Biochemist: The target is a nuclear transport factor 2 family protein from Bacteroidota.

Its sequence is: MKKLLKVLVCLISFISSSQEAEHFKTSDFNVAIFPAEYEDLLPPNRFTPSHEQVITAEKVLKTKLEKLNYLLTNQSSSPVIHKNLNKYLRQYFGYINEKGQHILLINCFWKNADQSDKKYWLNGRISVLDGGSFYWNVKYNLDTGELFDLEVNGYA

The starting minibinder, 73 residues long, is: EFFKLRPDGTLILFPGQGEMTEEEFQELLRFFRRRLRAGSRFVRRFLRQNREFFRRQFRRFLGDEDLFDEFVR

A model of the two together, with the target as the first chain:
Amino acid sequence: MKKLLKVLVCLISFISSSQEAEHFKTSDFNVAIFPAEYEDLLPPNRFTPSHEQVITAEKVLKTKLEKLNYLLTNQSSSPVIHKNLNKYLRQYFGYINEKGQHILLINCFWKNADQSDKKYWLNGRISVLDGGSFYWNVKYNLDTGELFDLEVNGYA
Amino acid sequence: EFFKLRPDGTLILFPGQGEMTEEEFQELLRFFRRRLRAGSRFVRRFLRQNREFFRRQFRRFLGDEDLFDEFVR
Repeated sequence: MKKLLKVLVCLISFISSSQEAEHFKTSDFNVAIFPAEYEDLLPPNRFTPSHEQVITAEKVLKTKLEKLNYLLTNQSSSPVIHKNLNKYLRQYFGYINEKGQHILLINCFWKNADQSDKKYWLNGRISVLDGGSFYWNVKYNLDTGELFDLEVNGYA
Repeated sequence: EFFKLRPDGTLILFPGQGEMTEEEFQELLRFFRRRLRAGSRFVRRFLRQNREFFRRQFRRFLGDEDLFDEFVR
């Protein structure tokens, strides 16, 4: 009985950890770090973001997102994203581009009952049609230090 | 739940939640077809951004992933 239960628990843990994100929370941010094995909705050539890489990217978000967000696209009747960073959960995905540079894709969504449940945001990239600036994503180039490709959702 | 369709028309996909049912797939198809017929460029862009995911669903439920590319055209 105990040996069978241990085997079952190990199998469940192995399946769960193969693509499941690591929850990484500090006083400054609350993020999911997806492993290289997670493949959906992403370019090929993956890597798992490290804690240091996430910490660096989060500091860059705090200091450089406002300049990148200068147009305030889709933010006239919904949150201004750089003023509300602490209200978003983030999903981090690592990939290597055609130039061999390490890119972090940072998928951001507002904390609410629809998607804040860990079974939703730790198990796959949340993809949203419409919803305004409650949903946005941005990329960070670890080799150049640049934020780029800010995309803020609109309304149809 | 594989997706959430909010009353305001916002659609949230949760791809890590396993496989959708045939009923859920047909519900999504009706939703997308209606919006595509209305000329929504946002729905077309969303479908293209998620092309590989939807091609897999079309293969699974309709036997032909290239039908997705025709659907979104």

Where does it sit?

Structural biologist: Its second strand pairs with the target strand running from S127 to L129. Around that, the target offers Y120 and I126 for packing, plus acidic D114, D130 and E151. All structures and outcomes here are predictions, with no measurements behind them.

Biochemist: Each binder mutant is compared with the baseline, the best design so far. Should I expect E to D at position 1, with Q to H at position 17, to boost binding?

Structural biologist: No, expect a decline. Both are loop positions: E1 grazes target Y120, while Q17 rests against it and hydrogen-bonds to the target's K119 backbone. The mutant has no reliable pose, and neither swap can be blamed individually.

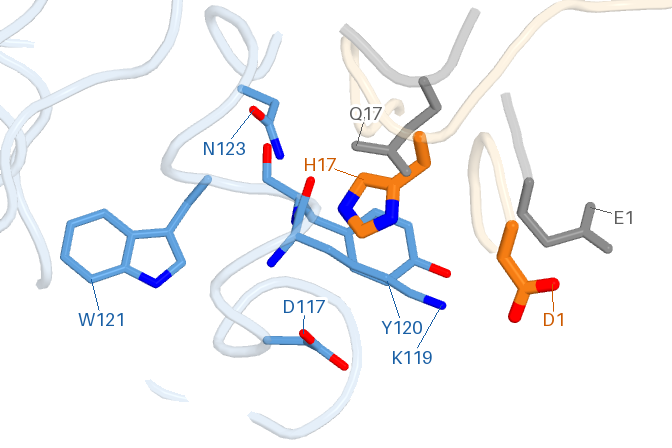
E to D at position 1 and Q to H at position 17 overlaid on the baseline pose, old side chains gray and new orange, with target K119 and Y120 in blue. Dashes in these pictures mark polar contacts in a single prediction; some don't hold up in repeat predictions, and the text doesn't count them.

Biochemist: For R to N at position 35, which way does binding move?

Structural biologist: Downward, by prediction. From the first helix, R35 forms a salt bridge with target D130. The mutant's placement is uncertain, but short, neutral asparagine probably cannot replace that pairing.

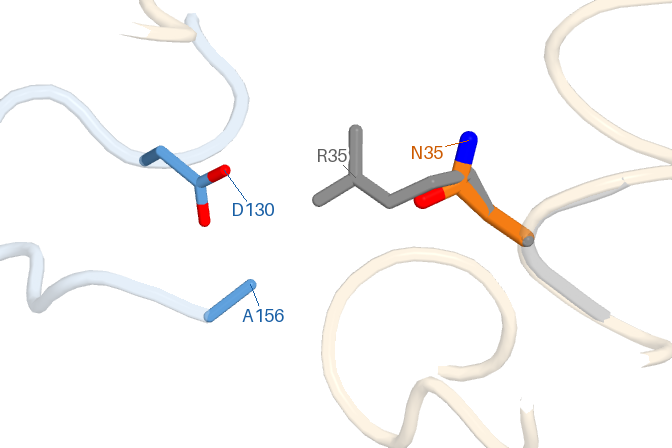
R to N at position 35 overlaid on the baseline pose, near target D130 and A156.

Biochemist: Does F to H at position 14, with Q to H at position 49, favour binding or disfavour it?

Structural biologist: The prediction disfavours it. Loop residue F14 nestles against target Q115, Y120 and I126, while Q49, in the second helix, skims target E151. No clear pose emerges. Polar histidine may suit F14's niche poorly, though either swap could be responsible.

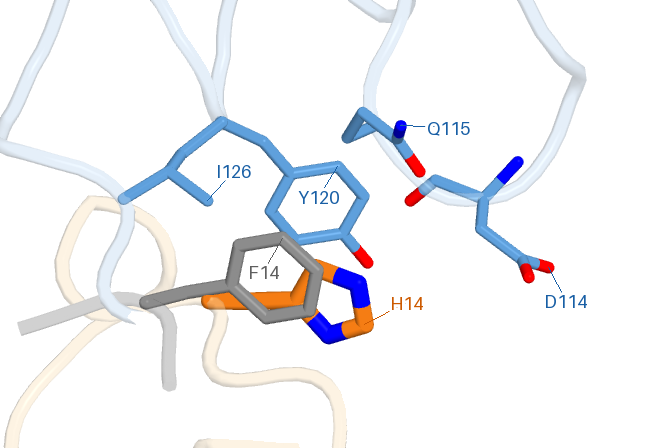
F to H at position 14 overlaid on the baseline pose, among target Q115, Y120 and I126.

Biochemist: Does F to Y at position 31, with V to A at position 43, give the target a stronger partner?

Structural biologist: Yes, a far stronger predicted partner, and the new baseline. F31 in the first helix and V43 in the second both lean on target L129. Y31 keeps that contact, A43 nearly withdraws, and binder F32 now joins in, while binder F42 loses target Y155. The helices may settle better around the leucine, but the swaps' contributions cannot be separated.

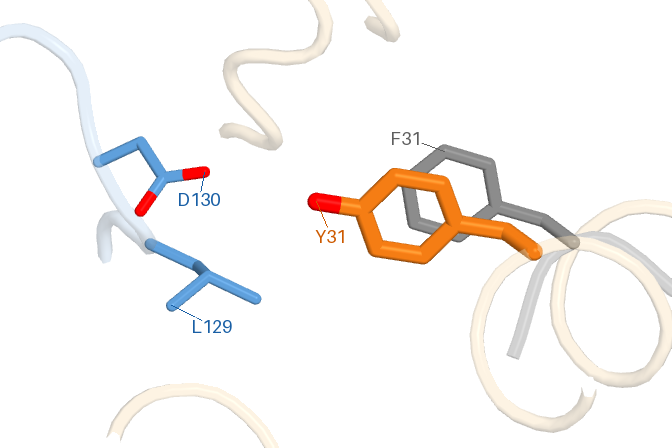
F to Y at position 31, beside target L129 and D130.

Biochemist: Should I expect a boost from F to Y at position 14?

Structural biologist: No, expect little change, so the baseline stays. Tyrosine meets target Q115, Y120 and I126 as phenylalanine does, suggesting that the ring does the work and the hydroxyl is tolerated.

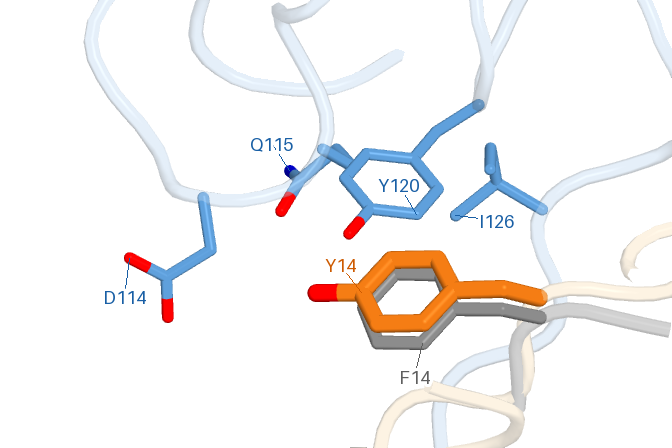
F to Y at position 14, among target Q115, Y120 and I126.

Biochemist: Which direction does binding take with R to L at position 6?

Structural biologist: No real shift is predicted, and R6 stays. This first-strand arginine forms a salt bridge with target D114, whereas leucine finds no lasting contact. The bridge seems dispensable, perhaps because binder K4 also pairs with D114.

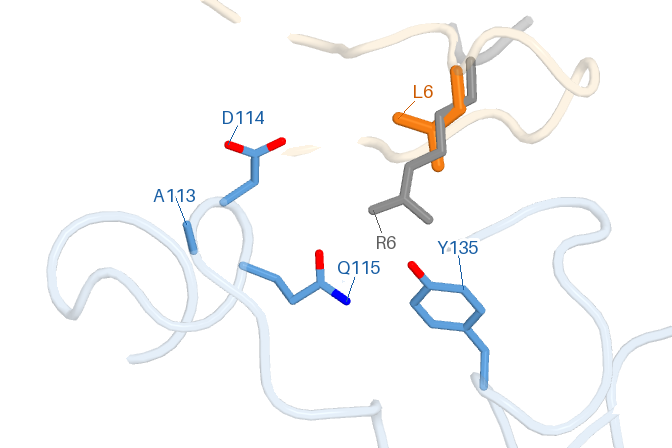
R to L at position 6, near target D114 and Y135.

Biochemist: Is binding favoured by F to L at position 14 plus F to Y at position 46?

Structural biologist: It is heavily disfavoured in the prediction. F46, in the second helix, covers target S127, V128 and L129, and the mutant lacks a dependable pose. Burying a hydroxyl there could be costly, as could taking F14's ring away from target Y120.

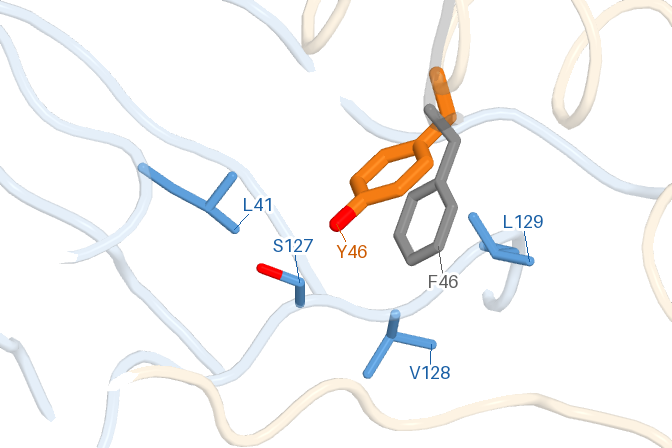
F to Y at position 46, by target L41 and S127 to L129.

Biochemist: Would Q to A at position 17, with Q to R at position 49, make a stronger partner?

Structural biologist: No, a roughly equivalent one as modelled, so neither is kept. A17 still touches target Y120 but loses the hydrogen bond to K119, while R49 turns a glancing contact with target E151 into a salt bridge. These may cancel, or both may matter little.

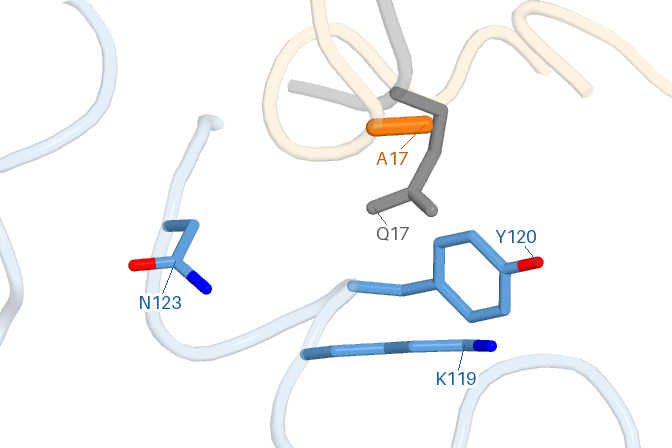
Q to A at position 17, near target K119 and Y120.

Biochemist: Should L to Y at position 13 boost binding?

Structural biologist: No, expect a steep decline. L13, in the second strand, makes a backbone hydrogen bond with target S127 and lies against it. The mutant cannot be placed reliably; the bulkier ring may crowd the paired strands.

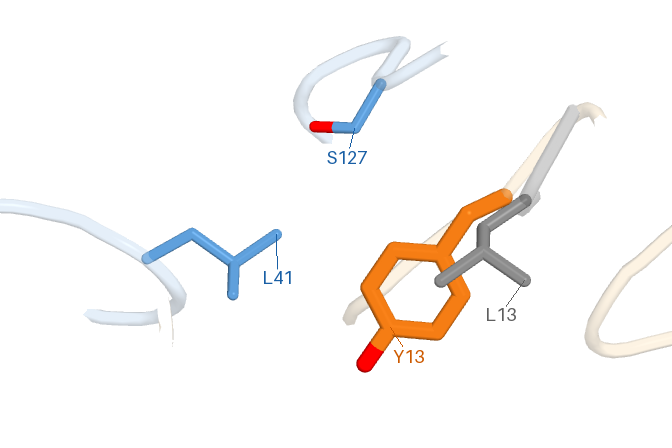
L to Y at position 13, beside target L41 and S127.

Biochemist: Where does binding go with R to V at position 6 and L to F at position 11?

Structural biologist: Sharply downward, by prediction. R6 pairs with target D114, and L11 bonds backbone to backbone with target L129. No trustworthy pose remains. Since leucine is tolerated at position 6, I suspect phenylalanine disturbs the strand pairing, though valine could contribute.

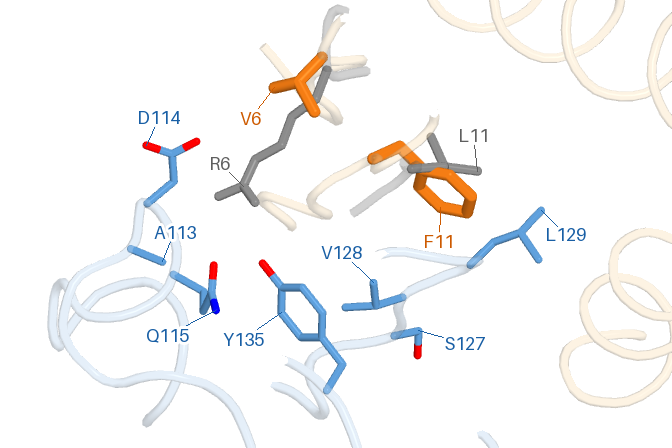
R to V at position 6 and L to F at position 11 overlaid on the baseline pose, near target D114 and L129.

Biochemist: Does R to K at position 35, with F to M at position 46, favour binding?

Structural biologist: It is predicted to disfavour it strongly, leaving the pose unresolved. Lysine keeps the charge but may not reach target D130 as arginine does, and methionine has no flat ring to lay over the target strand. Either could matter.

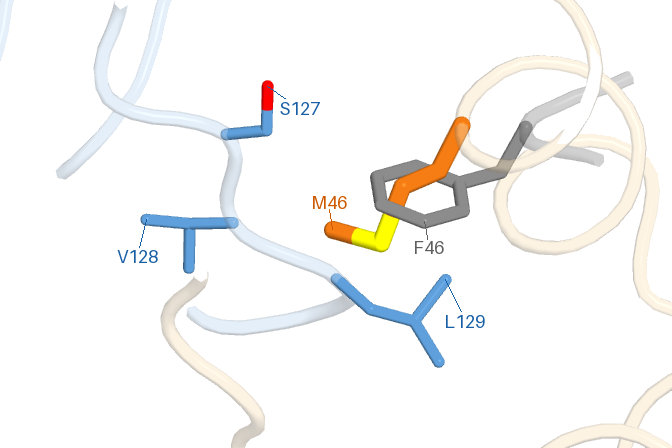
F to M at position 46, by target S127 to L129.

Biochemist: Does T to F at position 10 make a stronger partner?

Structural biologist: No, expect a much weaker one. In the baseline's second strand, T10 fits against target G131 and hydrogen-bonds to its backbone. Phenylalanine adds bulk and removes the hydroxyl, which may explain why no convincing pose appears.

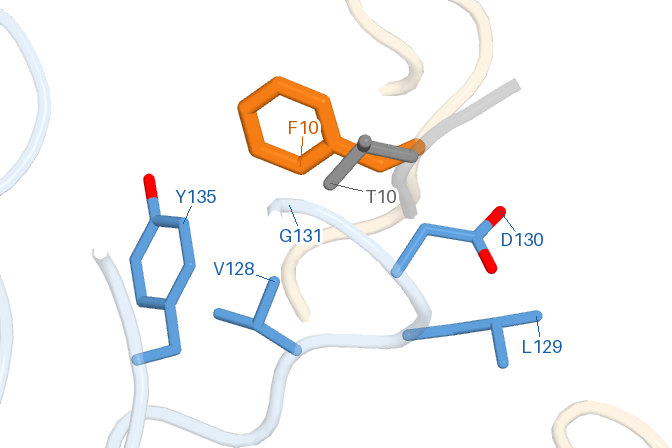
T to F at position 10, near target G131 and Y135.

Biochemist: Should I expect a boost from R to K at position 35 with F to L at position 46?

Structural biologist: No, expect a large decline. With the pose uncertain, neither the bridge to target D130 nor the strand coverage is assured. Leucine's hydrophobicity may be no substitute for a ring, but the lysine again confounds that reading.

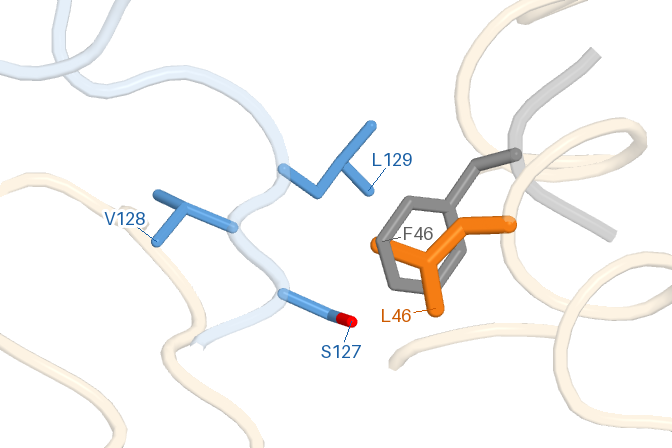
F to L at position 46, by target S127 to L129.

Biochemist: Which way for R to Y at position 45 with F to S at position 46?

Structural biologist: Predicted binding falls a long way. Tyrosine cannot form second-helix R45's salt bridge with target E151, and small, polar serine would probably leave the target strand uncovered. There is no reliable pose to confirm either explanation.

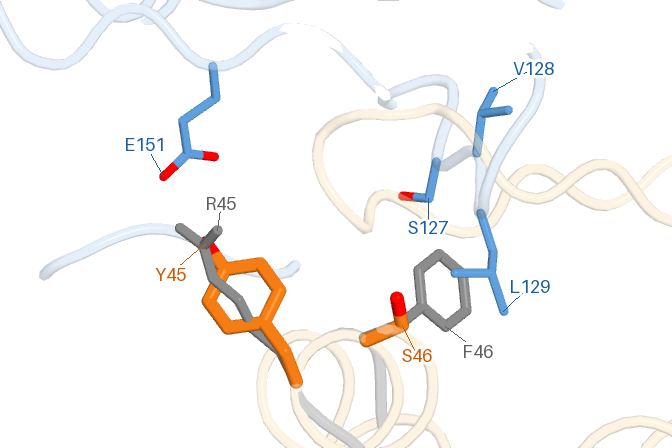
R to Y at position 45 and F to S at position 46 overlaid on the baseline pose, near target S127 to L129 and E151.

Biochemist: Does K to R at position 4, with Q to V at position 49, favour or disfavour binding?

Structural biologist: It greatly disfavours it, as computed. In the first strand, R4 retains K4's salt bridge with target D114 but not its packing. V49 loses Q49's faint contacts with target L41 and E151, and the binder shifts. Those modest contact changes don't explain so large a drop.

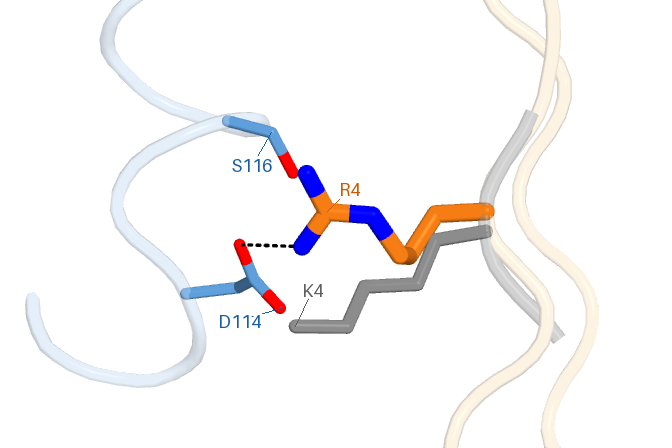
K to R at position 4, beside target D114 and S116.

Biochemist: Would G to N at position 9, with R to K at position 45, give a stronger partner?

Structural biologist: Yes, a stronger one is predicted, and it becomes the baseline. In the second strand, G9 brushes target D130, and N9 also brushes L129. K45 gives up the bridge to target E151, while binder F42 regains target Y155. The contacts offer no clear cause for the gain.

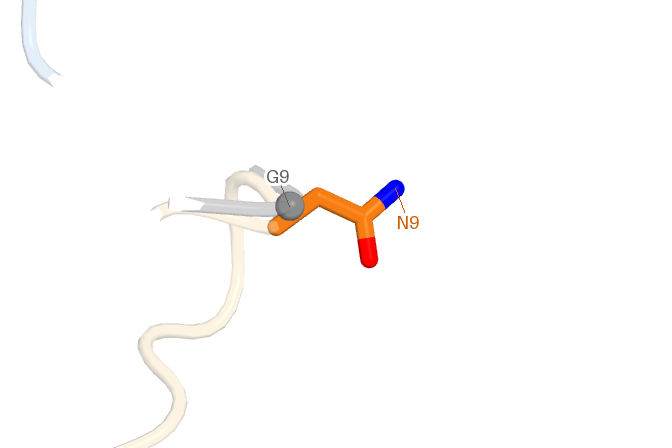
G to N at position 9, with no target residue close enough to draw.

Biochemist: Should I expect F to R at position 42 to boost binding?

Structural biologist: Yes, a boost is predicted, and the swap is kept. From the second helix, F42 lies against target G154, Y155 and A156. Arginine still packs against G154 and Y155, and adds a hydrogen bond to the Y155 backbone and a salt bridge with target D130. Its long stem and charged tip appear to suit this acidic edge.

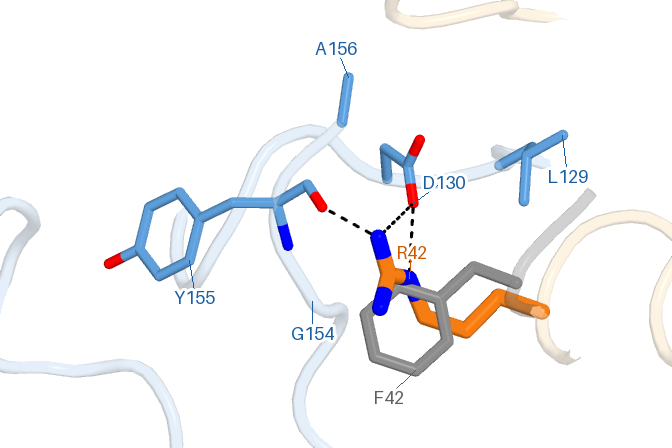
F to R at position 42, among target D130, G154, Y155 and A156.

Biochemist: Which design is best overall?

Structural biologist: That one, predicted to bind far better than the start. It carries N9, Y31, R42, A43 and K45.

Its sequence is: EFFKLRPDNTLILFPGQGEMTEEEFQELLRYFRRRLRAGSRRARKFLRQNREFFRRQFRRFLGDEDLFDEFVR

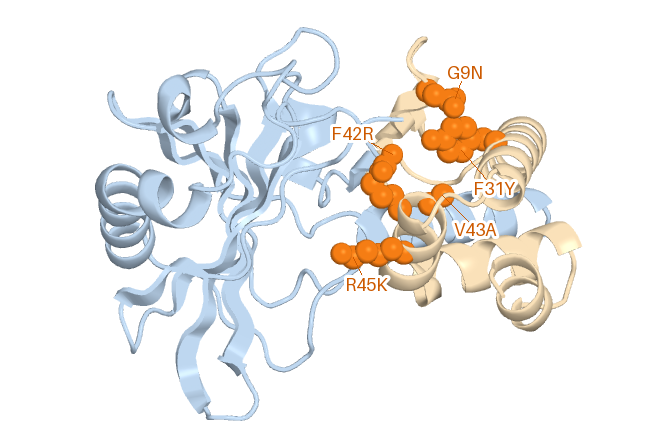
The final complex, target pale blue and binder pale orange, with side chains that differ from the start as orange spheres.

Biochemist: What does this target want from a binder?

Structural biologist: The predictions favour a binder strand whose L11 and L13 pair with the backbone of target L129 and S127, with small, hydrogen-bonding T10 beside target G131. Every mutant placing an aromatic ring at those binder positions fares much worse.

Rings belong around that strand: binder Y31, F32 and F46 against target L129, with small A43 nearby, and phenylalanine or tyrosine at position 14 against target Y120 and I126. Keeping F46 looks prudent, although its replacements all come with another swap.

For charge, the predictions favour arginines at positions 35 and 42 facing target D130, and the best design retains K4 facing target D114. The bridge from binder R6 and those to target E151 seem optional. Above all, they argue against crowding the paired strand, thinning its aromatic cover or shortening R35.